Designing a minibinder against a Bacteriovorax DNA repair methyltransferase

How can a small helical protein grip a surface that offers little hydrophobic area? This site, on methylated-DNA--protein-cysteine methyltransferase from an unclassified Bacteriovorax, had a phenylalanine and a few alanines scattered among polar and charged residues. Covering polar groups strips them of water, so a binder has to supply suitable partners in return. All structures and shifts in binding described here came from computation, with nothing measured.

Target sequence: MQLTFKSEFGMIKISGCERYIRSVEIVKEDNNIDEKNLPEHFFKAQTQLREFFSGARKEFDLPLKPEGTEFQLAVWNEMLKIPYGETVSYGEIGQRIQRPKAYQAIGSACGKNPIPFIIPCHRVVAANGIGGFSLGLQSKKNLLNLESCSN

Starting binder, 67 residues: GEEEYEREHKRLENELEELKVQYFEAEGDKEKRKELKAKIKAVWKKLVPVMKKLGEDPNELRPYYEL

This is the structural model for those sequences.
Amino acid sequence: MQLTFKSEFGMIKISGCERYIRSVEIVKEDNNIDEKNLPEHFFKAQTQLREFFSGARKEFDLPLKPEGTEFQLAVWNEMLKIPYGETVSYGEIGQRIQRPKAYQAIGSACGKNPIPFIIPCHRVVAANGIGGFSLGLQSKKNLLNLESCSN
Amino acid sequence: GEEEYEREHKRLENELEELKVQYFEAEGDKEKRKELKAKIKAVWKKLVPVMKKLGEDPNELRPYYEL
Repeated sequence: MQLTFKSEFGMIKISGCERYIRSVEIVKEDNNIDEKNLPEHFFKAQTQLREFFSGARKEFDLPLKPEGTEFQLAVWNEMLKIPYGETVSYGEIGQRIQRPKAYQAIGSACGKNPIPFIIPCHRVVAANGIGGFSLGLQSKKNLLNLESCSN
Repeated sequence: GEEEYEREHKRLENELEELKVQYFEAEGDKEKRKELKAKIKAVWKKLVPVMKKLGEDPNELRPYYEL
């Protein structure tokens, strides 16, 4: 099941099942296949993402079930706890999951985040700078600026 | 069936990820890192045929697990 819509980051593709949102992707082309009778959480996700991009929404209320390794899920769950307008370091995530020396592996897990924006990997930074971002550094800067100005 | 390969794929990916995490945690311990590298290679060799059975390209994931 999937829903696509246009945004300032490109075409957003929301994917999931009858009960959960599983991924959000940026696609370059409108390969839009209008699926009929989508569950309500797909339209909630679209609405909430649009509100987030406009600066009107600071928190998401969606049924999420990302798939990944046990380590990845632990990292993504800690990212979900980072408040709007705040950042944490890779090392800080490591301490929270009781893997304090695993910051390189945490960076890799952040890059494999299947639900960007909603699972806020843009809020995870390097100790001495912005760090990486799977959607590109300009998008990360734009998101961090949005959250700082709207706070 | 395909369900069996999907379960094995998940099991091997979890094992591989944990070994990779342990490798980074073992910074400064050359003997431990050498042992972990050998284990990662062994698990990767098991994962490749499972990925191929599921229609996946192992070379897309190789950089993620290659140390």

The binder's first helix made most of the starting interface. Its Asn14 and Glu17 lay against the target's stretch from Thr69 to Phe71, Val21 touched target Phe71 and Ala105, and Phe24 rested on target Gln104 and Ala105. Binder Glu18 and Glu25 formed salt bridges with target Arg99, while Tyr64, on the third helix, leaned on target Lys112. A script chose the changes, applying each trial to the best design so far.

Trial 1 combined F24D, K41R and P63D, and the result was predicted to bind better. In place of the phenylalanine's contacts, binder Asp24 touched target Ala102 and hydrogen-bonded to the backbone of Ala105. That residue lay near the start of a target helix, where exposed backbone amides often suit a carboxylate. Binder positions 41 and 63, on the second and third helices, had no lasting target contact before or after. Asp24 offered a plausible explanation, but its effect was not isolated. All three changes were carried forward.

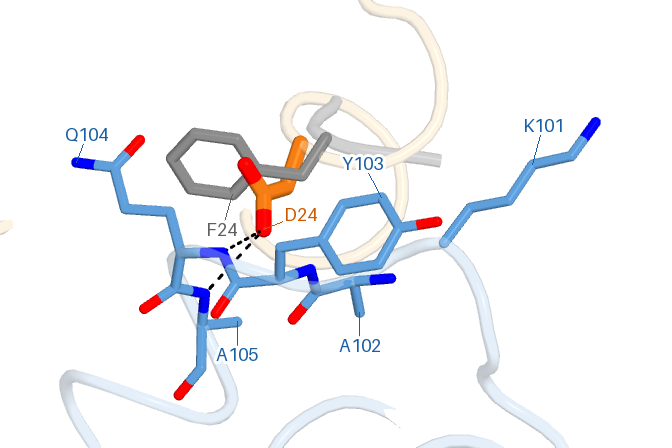
F24D beside target Ala102, Gln104 and Ala105, with the old side chain gray, the new one orange and the target's residues blue. Throughout, dashed lines are the polar contacts of just the one model drawn; the description keeps to bonds found in a majority of the models.

Trial 2 made V21G, which was far inferior by the score. Binder Val21 had been lying against target Phe71 and Arg99, and the glycine variant could not be placed reliably on the target. Glycine has no side chain and tends to loosen helices, so either effect could have been responsible.

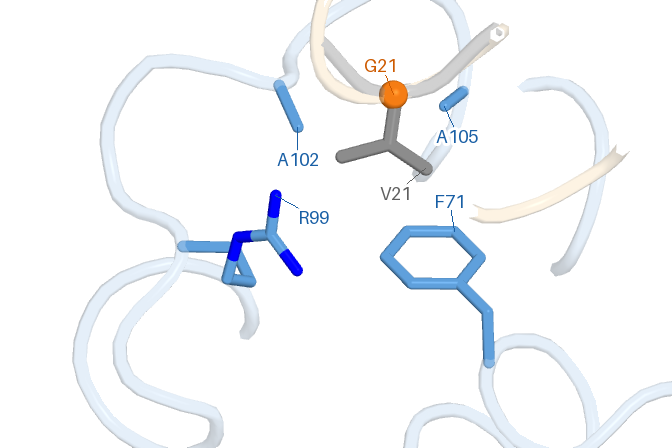
V21G laid onto the earlier pose, near target Phe71 and Arg99.

In trial 3, E17D with Y65V was predicted to bind worse. Binder Glu17 had spanned target Thr69 and Phe71, whereas the shorter aspartate hydrogen-bonded to Thr69 but no longer reached the ring. Binder position 65, on the third helix, made no consistent contact in either form, though its neighbor Tyr64 lost touch with target Ser108. Either change might have carried the cost, and neither was kept.

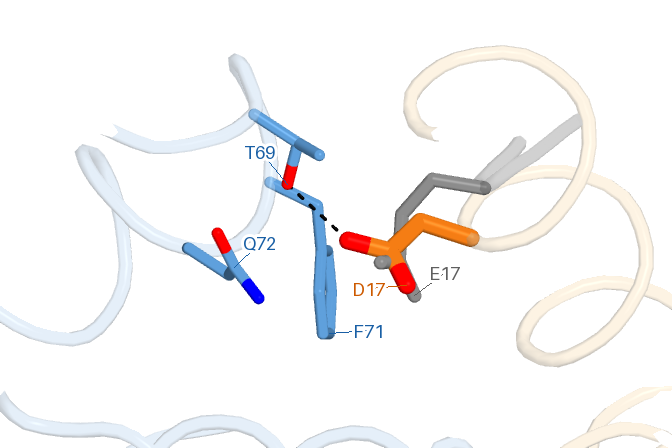
E17D with target Thr69, Phe71 and Gln72.

Trial 4 introduced E25K, and predicted binding became much worse. Binder Glu25 had paired with target Arg99 while resting against Lys101 and Ala102. With lysine, no dependable arrangement of the complex emerged. The charge reversal probably turned attraction into repulsion beside these basic target residues.

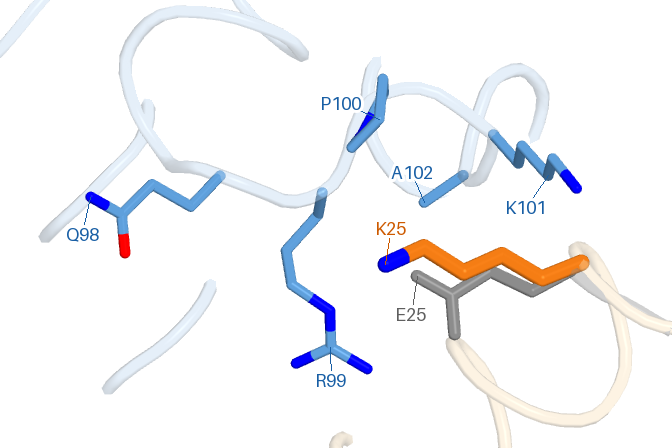
E25K laid onto the earlier pose, near target Arg99, Lys101 and Ala102.

Trial 5 paired E17Q with E25D and was far inferior by the score. The binder's glutamates had met target Thr69 and Phe71 from position 17, and Arg99, Lys101 and Ala102 from position 25. The variant's placement was too uncertain to show new contacts. One change removed a charge and the other shortened a side chain, and this trial alone could not separate them.

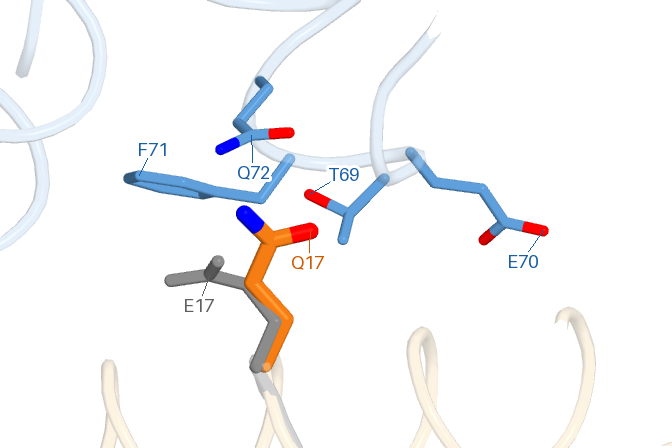
E17Q laid onto the earlier pose, near target Thr69 and Phe71.

With V21D, in trial 6, the binder was predicted to bind far worse. Valine's contact with target Phe71 and Arg99 gave way to a complex with no well-defined geometry. Although an arginine was nearby, burying a carboxylate against an aromatic ring was probably costly. Like glycine, aspartate took away the nonpolar surface that this position seemed to need.

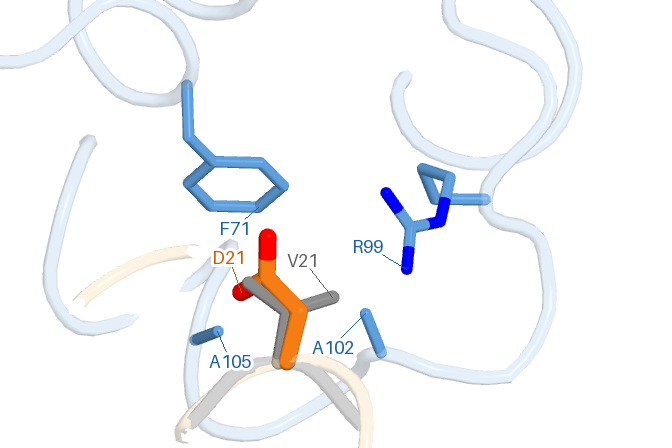
V21D laid onto the earlier pose, near target Phe71, Arg99 and Ala105.

Trial 7 tested D24N, which proved greatly inferior by the score. Binder Asp24 had bonded to the backbone of target Ala105, but the asparagine variant found no convincing fit. Because the two side chains are nearly the same size, the result suggested that the negative charge mattered, perhaps by complementing the partial positive charge at the start of the target helix.

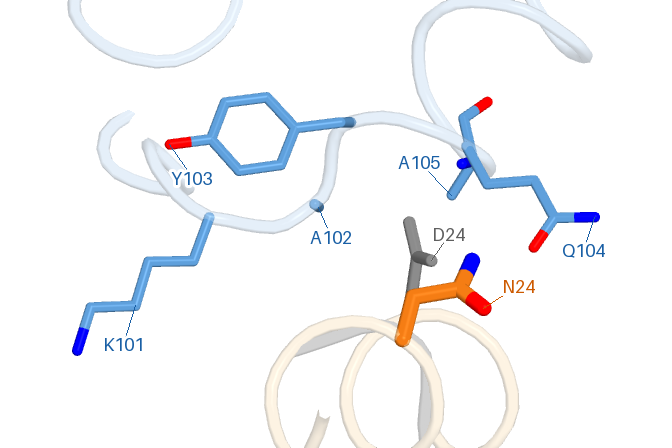
D24N laid onto the earlier pose, near target Ala102 and Ala105.

Trial 8 made N14K, and the design was predicted to bind much worse. Binder Asn14 had sat against target Glu70 and hydrogen-bonded to its backbone, while the lysine variant had no trustworthy position. Lysine might look attractive beside a glutamate, but a backbone hydrogen bond demands precise geometry, which the compact amide probably supplied better.

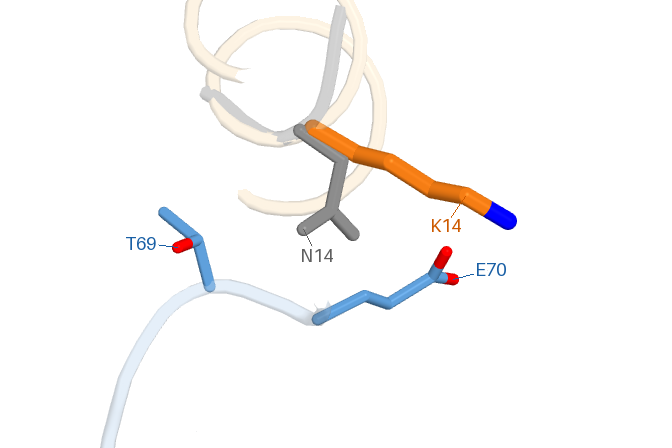
N14K laid onto the earlier pose, near target Thr69 and Glu70.

D24V, in trial 9, was far inferior by the score. It left the binding geometry unresolved, and valine's side chain could not have reproduced the aspartate's hydrogen bond to target Ala105. The original phenylalanine had at least made packing contacts here, and the smaller valine may have been a poor substitute for both.

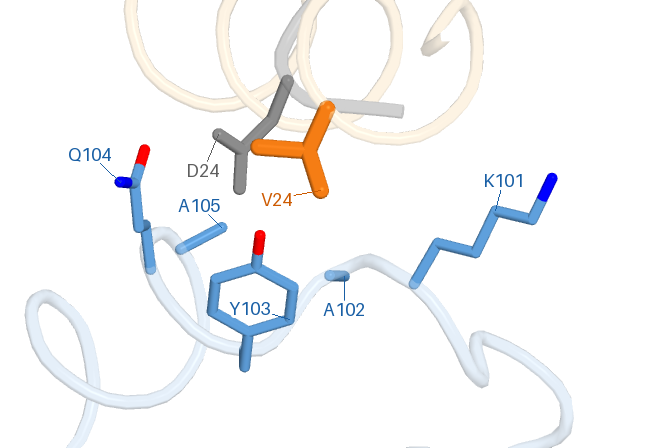
D24V with target Ala102, Gln104 and Ala105.

Trial 10 introduced K45N and left predicted binding about the same. Neither lysine nor asparagine at this position on the binder's second helix engaged the target steadily, which was consistent with the neutral result. The change was not retained.

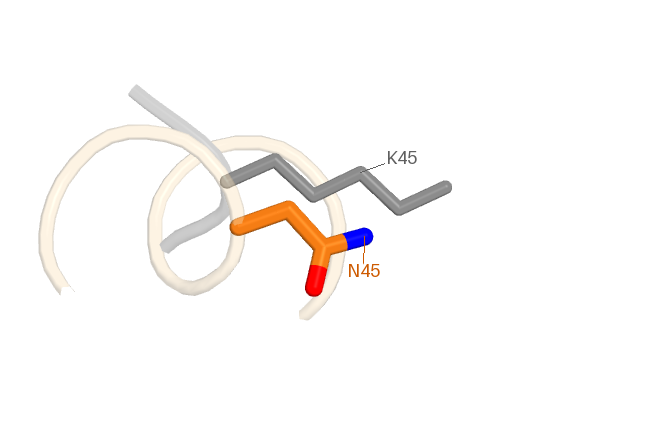
K45N, with no target residue close enough to be drawn.

In trial 11, the K20L variant was predicted to bind far worse. Lys20, on the binder's first helix, had only grazed target Gln104, yet with leucine the complex could not be modelled with confidence. So faint a contact did not explain so large a loss.

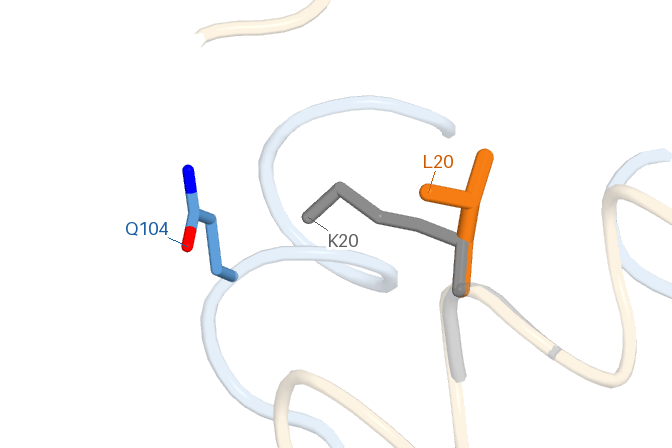
K20L laid onto the earlier pose, near target Gln104.

Trial 12 made Y64H, which was superior by the score. Binder Tyr64 had rested on target Ser108, and the smaller histidine just brushed Ser108 and Lys112. Elsewhere, binder Val21 gained contact with target Ala105, so the benefit may have come from a small resettling of the first helix. This became the best design so far.

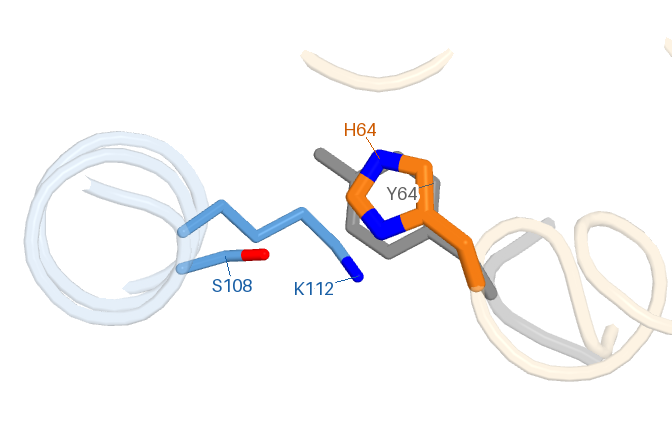
Y64H with target Ser108 and Lys112.

Trial 13 tested E27R, and the design came out about level by the score. Glu27, in a binder loop, had made no lasting contact, and the longer arginine only skimmed target Gln104. That peripheral touch apparently added little, and Glu27 stayed.

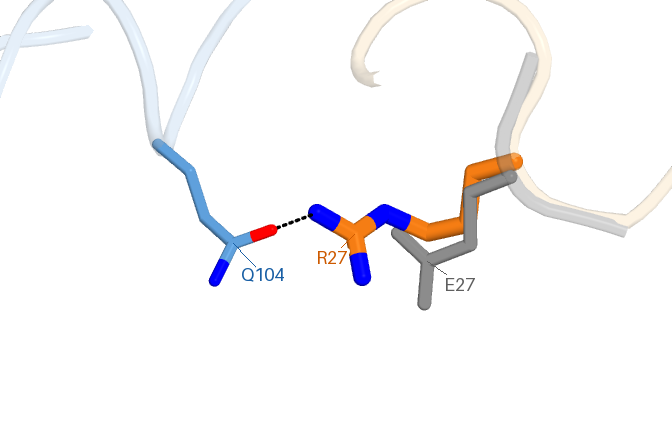
E27R with target Gln104.

Trial 14 applied V21G to the design carrying His64, and it was predicted to bind much worse. Binder Val21 had now been touching target Phe71 and Ala105, and its removal again left no reliable placement. The same result in two backgrounds strengthened the case for a nonpolar side chain here.

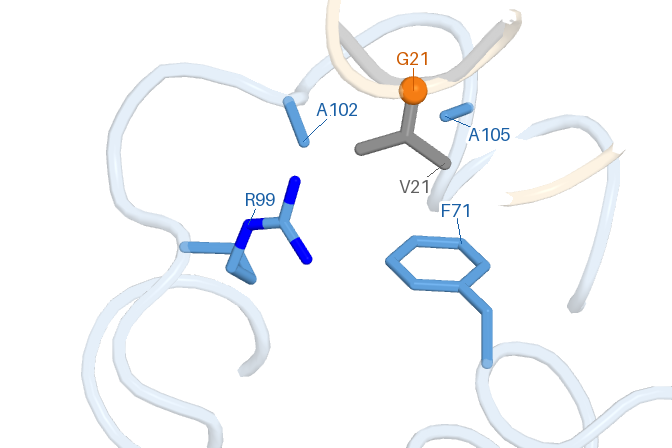
V21G laid onto the earlier pose, near target Phe71 and Ala105.

In trial 15, E17Q alone was predicted to bind better. Binder Gln17 kept the glutamate's contacts with target Thr69 and Phe71 and added a hydrogen bond to Thr69, while binder Val21 regained contact with target Arg99. Glutamine has the same reach as glutamate, and its neutral amide was probably easier to accommodate beside the ring. The change was kept. It also pointed to E25D as the likely problem in trial 5, although that design had differed at position 64 too.

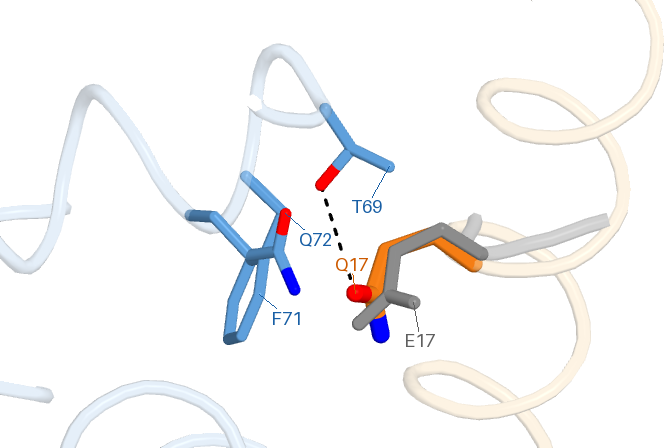
E17Q with target Thr69, Phe71 and Gln72.

Trial 16 introduced Q17I, giving a design far inferior by the score. Where glutamine had both bonded to target Thr69 and reached Phe71, isoleucine yielded no credible complex. Taken with the glutamate and aspartate variants, this suggested that binder position 17 favored a long, unbranched side chain with a polar tip.

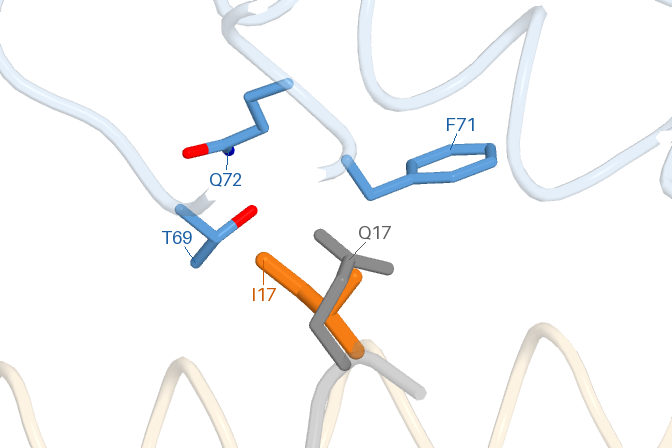
Q17I with target Thr69, Phe71 and Gln72.

Trial 17 combined E13M and E27R, and predicted binding worsened. Glu13, on the binder's first helix, had lain against target Thr69, which methionine scarcely reached. Binder Arg27 again made only glancing contact with target Gln104. Since E27R had been about neutral in an earlier background, E13M was the likelier cause. Both were dropped.

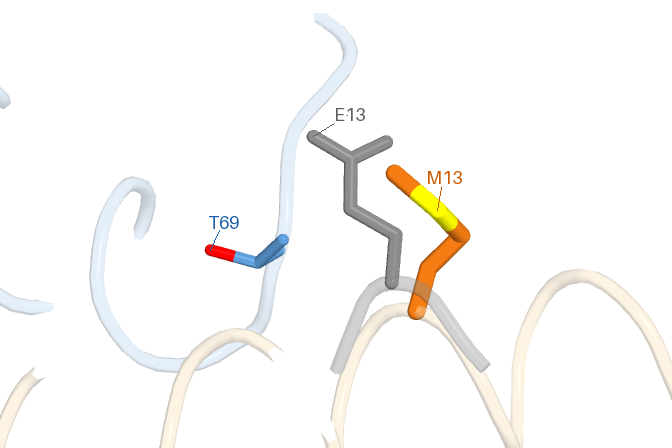
E13M with target Thr69.

Trial 18 paired E56I with H64Y and was superior by the score. By then, binder His64 had settled against target Ser108 and Lys112. Tyrosine kept those contacts and added hydrogen bonds to target Gln72 and the backbone of Ala109, presumably through its hydroxyl. Position 56, in a binder loop, had no persistent contact as either residue. The new bonds were suggestive, but histidine had been preferred in trial 12, so the gain could have come from Ile56, from tyrosine fitting differently in the altered binder, or from both. Both changes were kept.

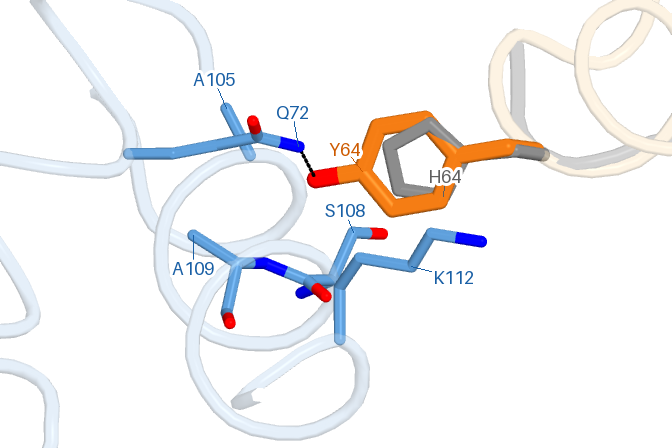
H64Y with target Gln72, Ser108, Ala109 and Lys112.

The design from trial 18 was the best overall. It was predicted to bind far better than the start, and its interface was modelled with confidence. Its net changes were E17Q, F24D, K41R, E56I and P63D, with position 64 back at tyrosine.

Final sequence: GEEEYEREHKRLENELQELKVQYDEAEGDKEKRKELKAKIRAVWKKLVPVMKKLGIDPNELRDYYEL

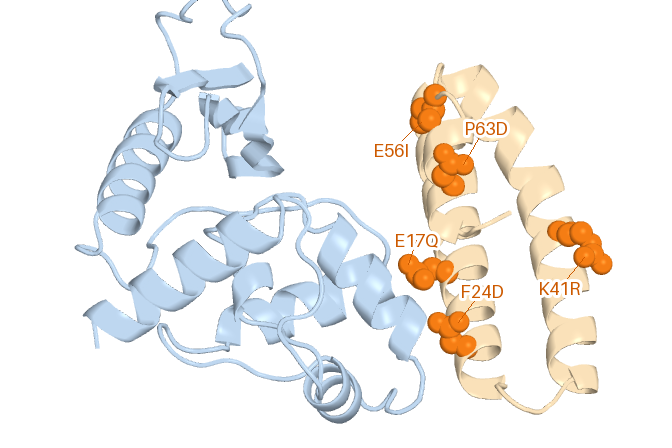
The whole final complex, with the target pale blue, the binder pale orange and the side chains that differ from the start as orange spheres.

For this target, the predictions favored a first helix with a small nonpolar contact surrounded by closely matched polar groups. Binder Val21 supplied that contact against target Phe71. On one side, the amides of binder Asn14 and Gln17 bonded to the target's Glu70 backbone and Thr69, respectively. On the other, binder Asp24 offered a short carboxylate to the backbone of target Ala105, and Glu25 a longer one to target Arg99. Binder Glu18 shared that arginine, while binder Glu60 and Glu66 met target Lys112 and Gln104 in the final model, though these three were never varied. Binder position 64 held an aromatic ring near target Ser108 and Lys112, with no fixed preference between tyrosine and histidine.

The predictions also favored keeping binder Lys20 and probably Glu13. They argued against glycine or aspartate at position 21, lysine at 14 or 25, asparagine or valine at 24, and isoleucine at 17. Shortening position 17 or 25 to aspartate looked unfavorable as well, though each was tried only alongside another change.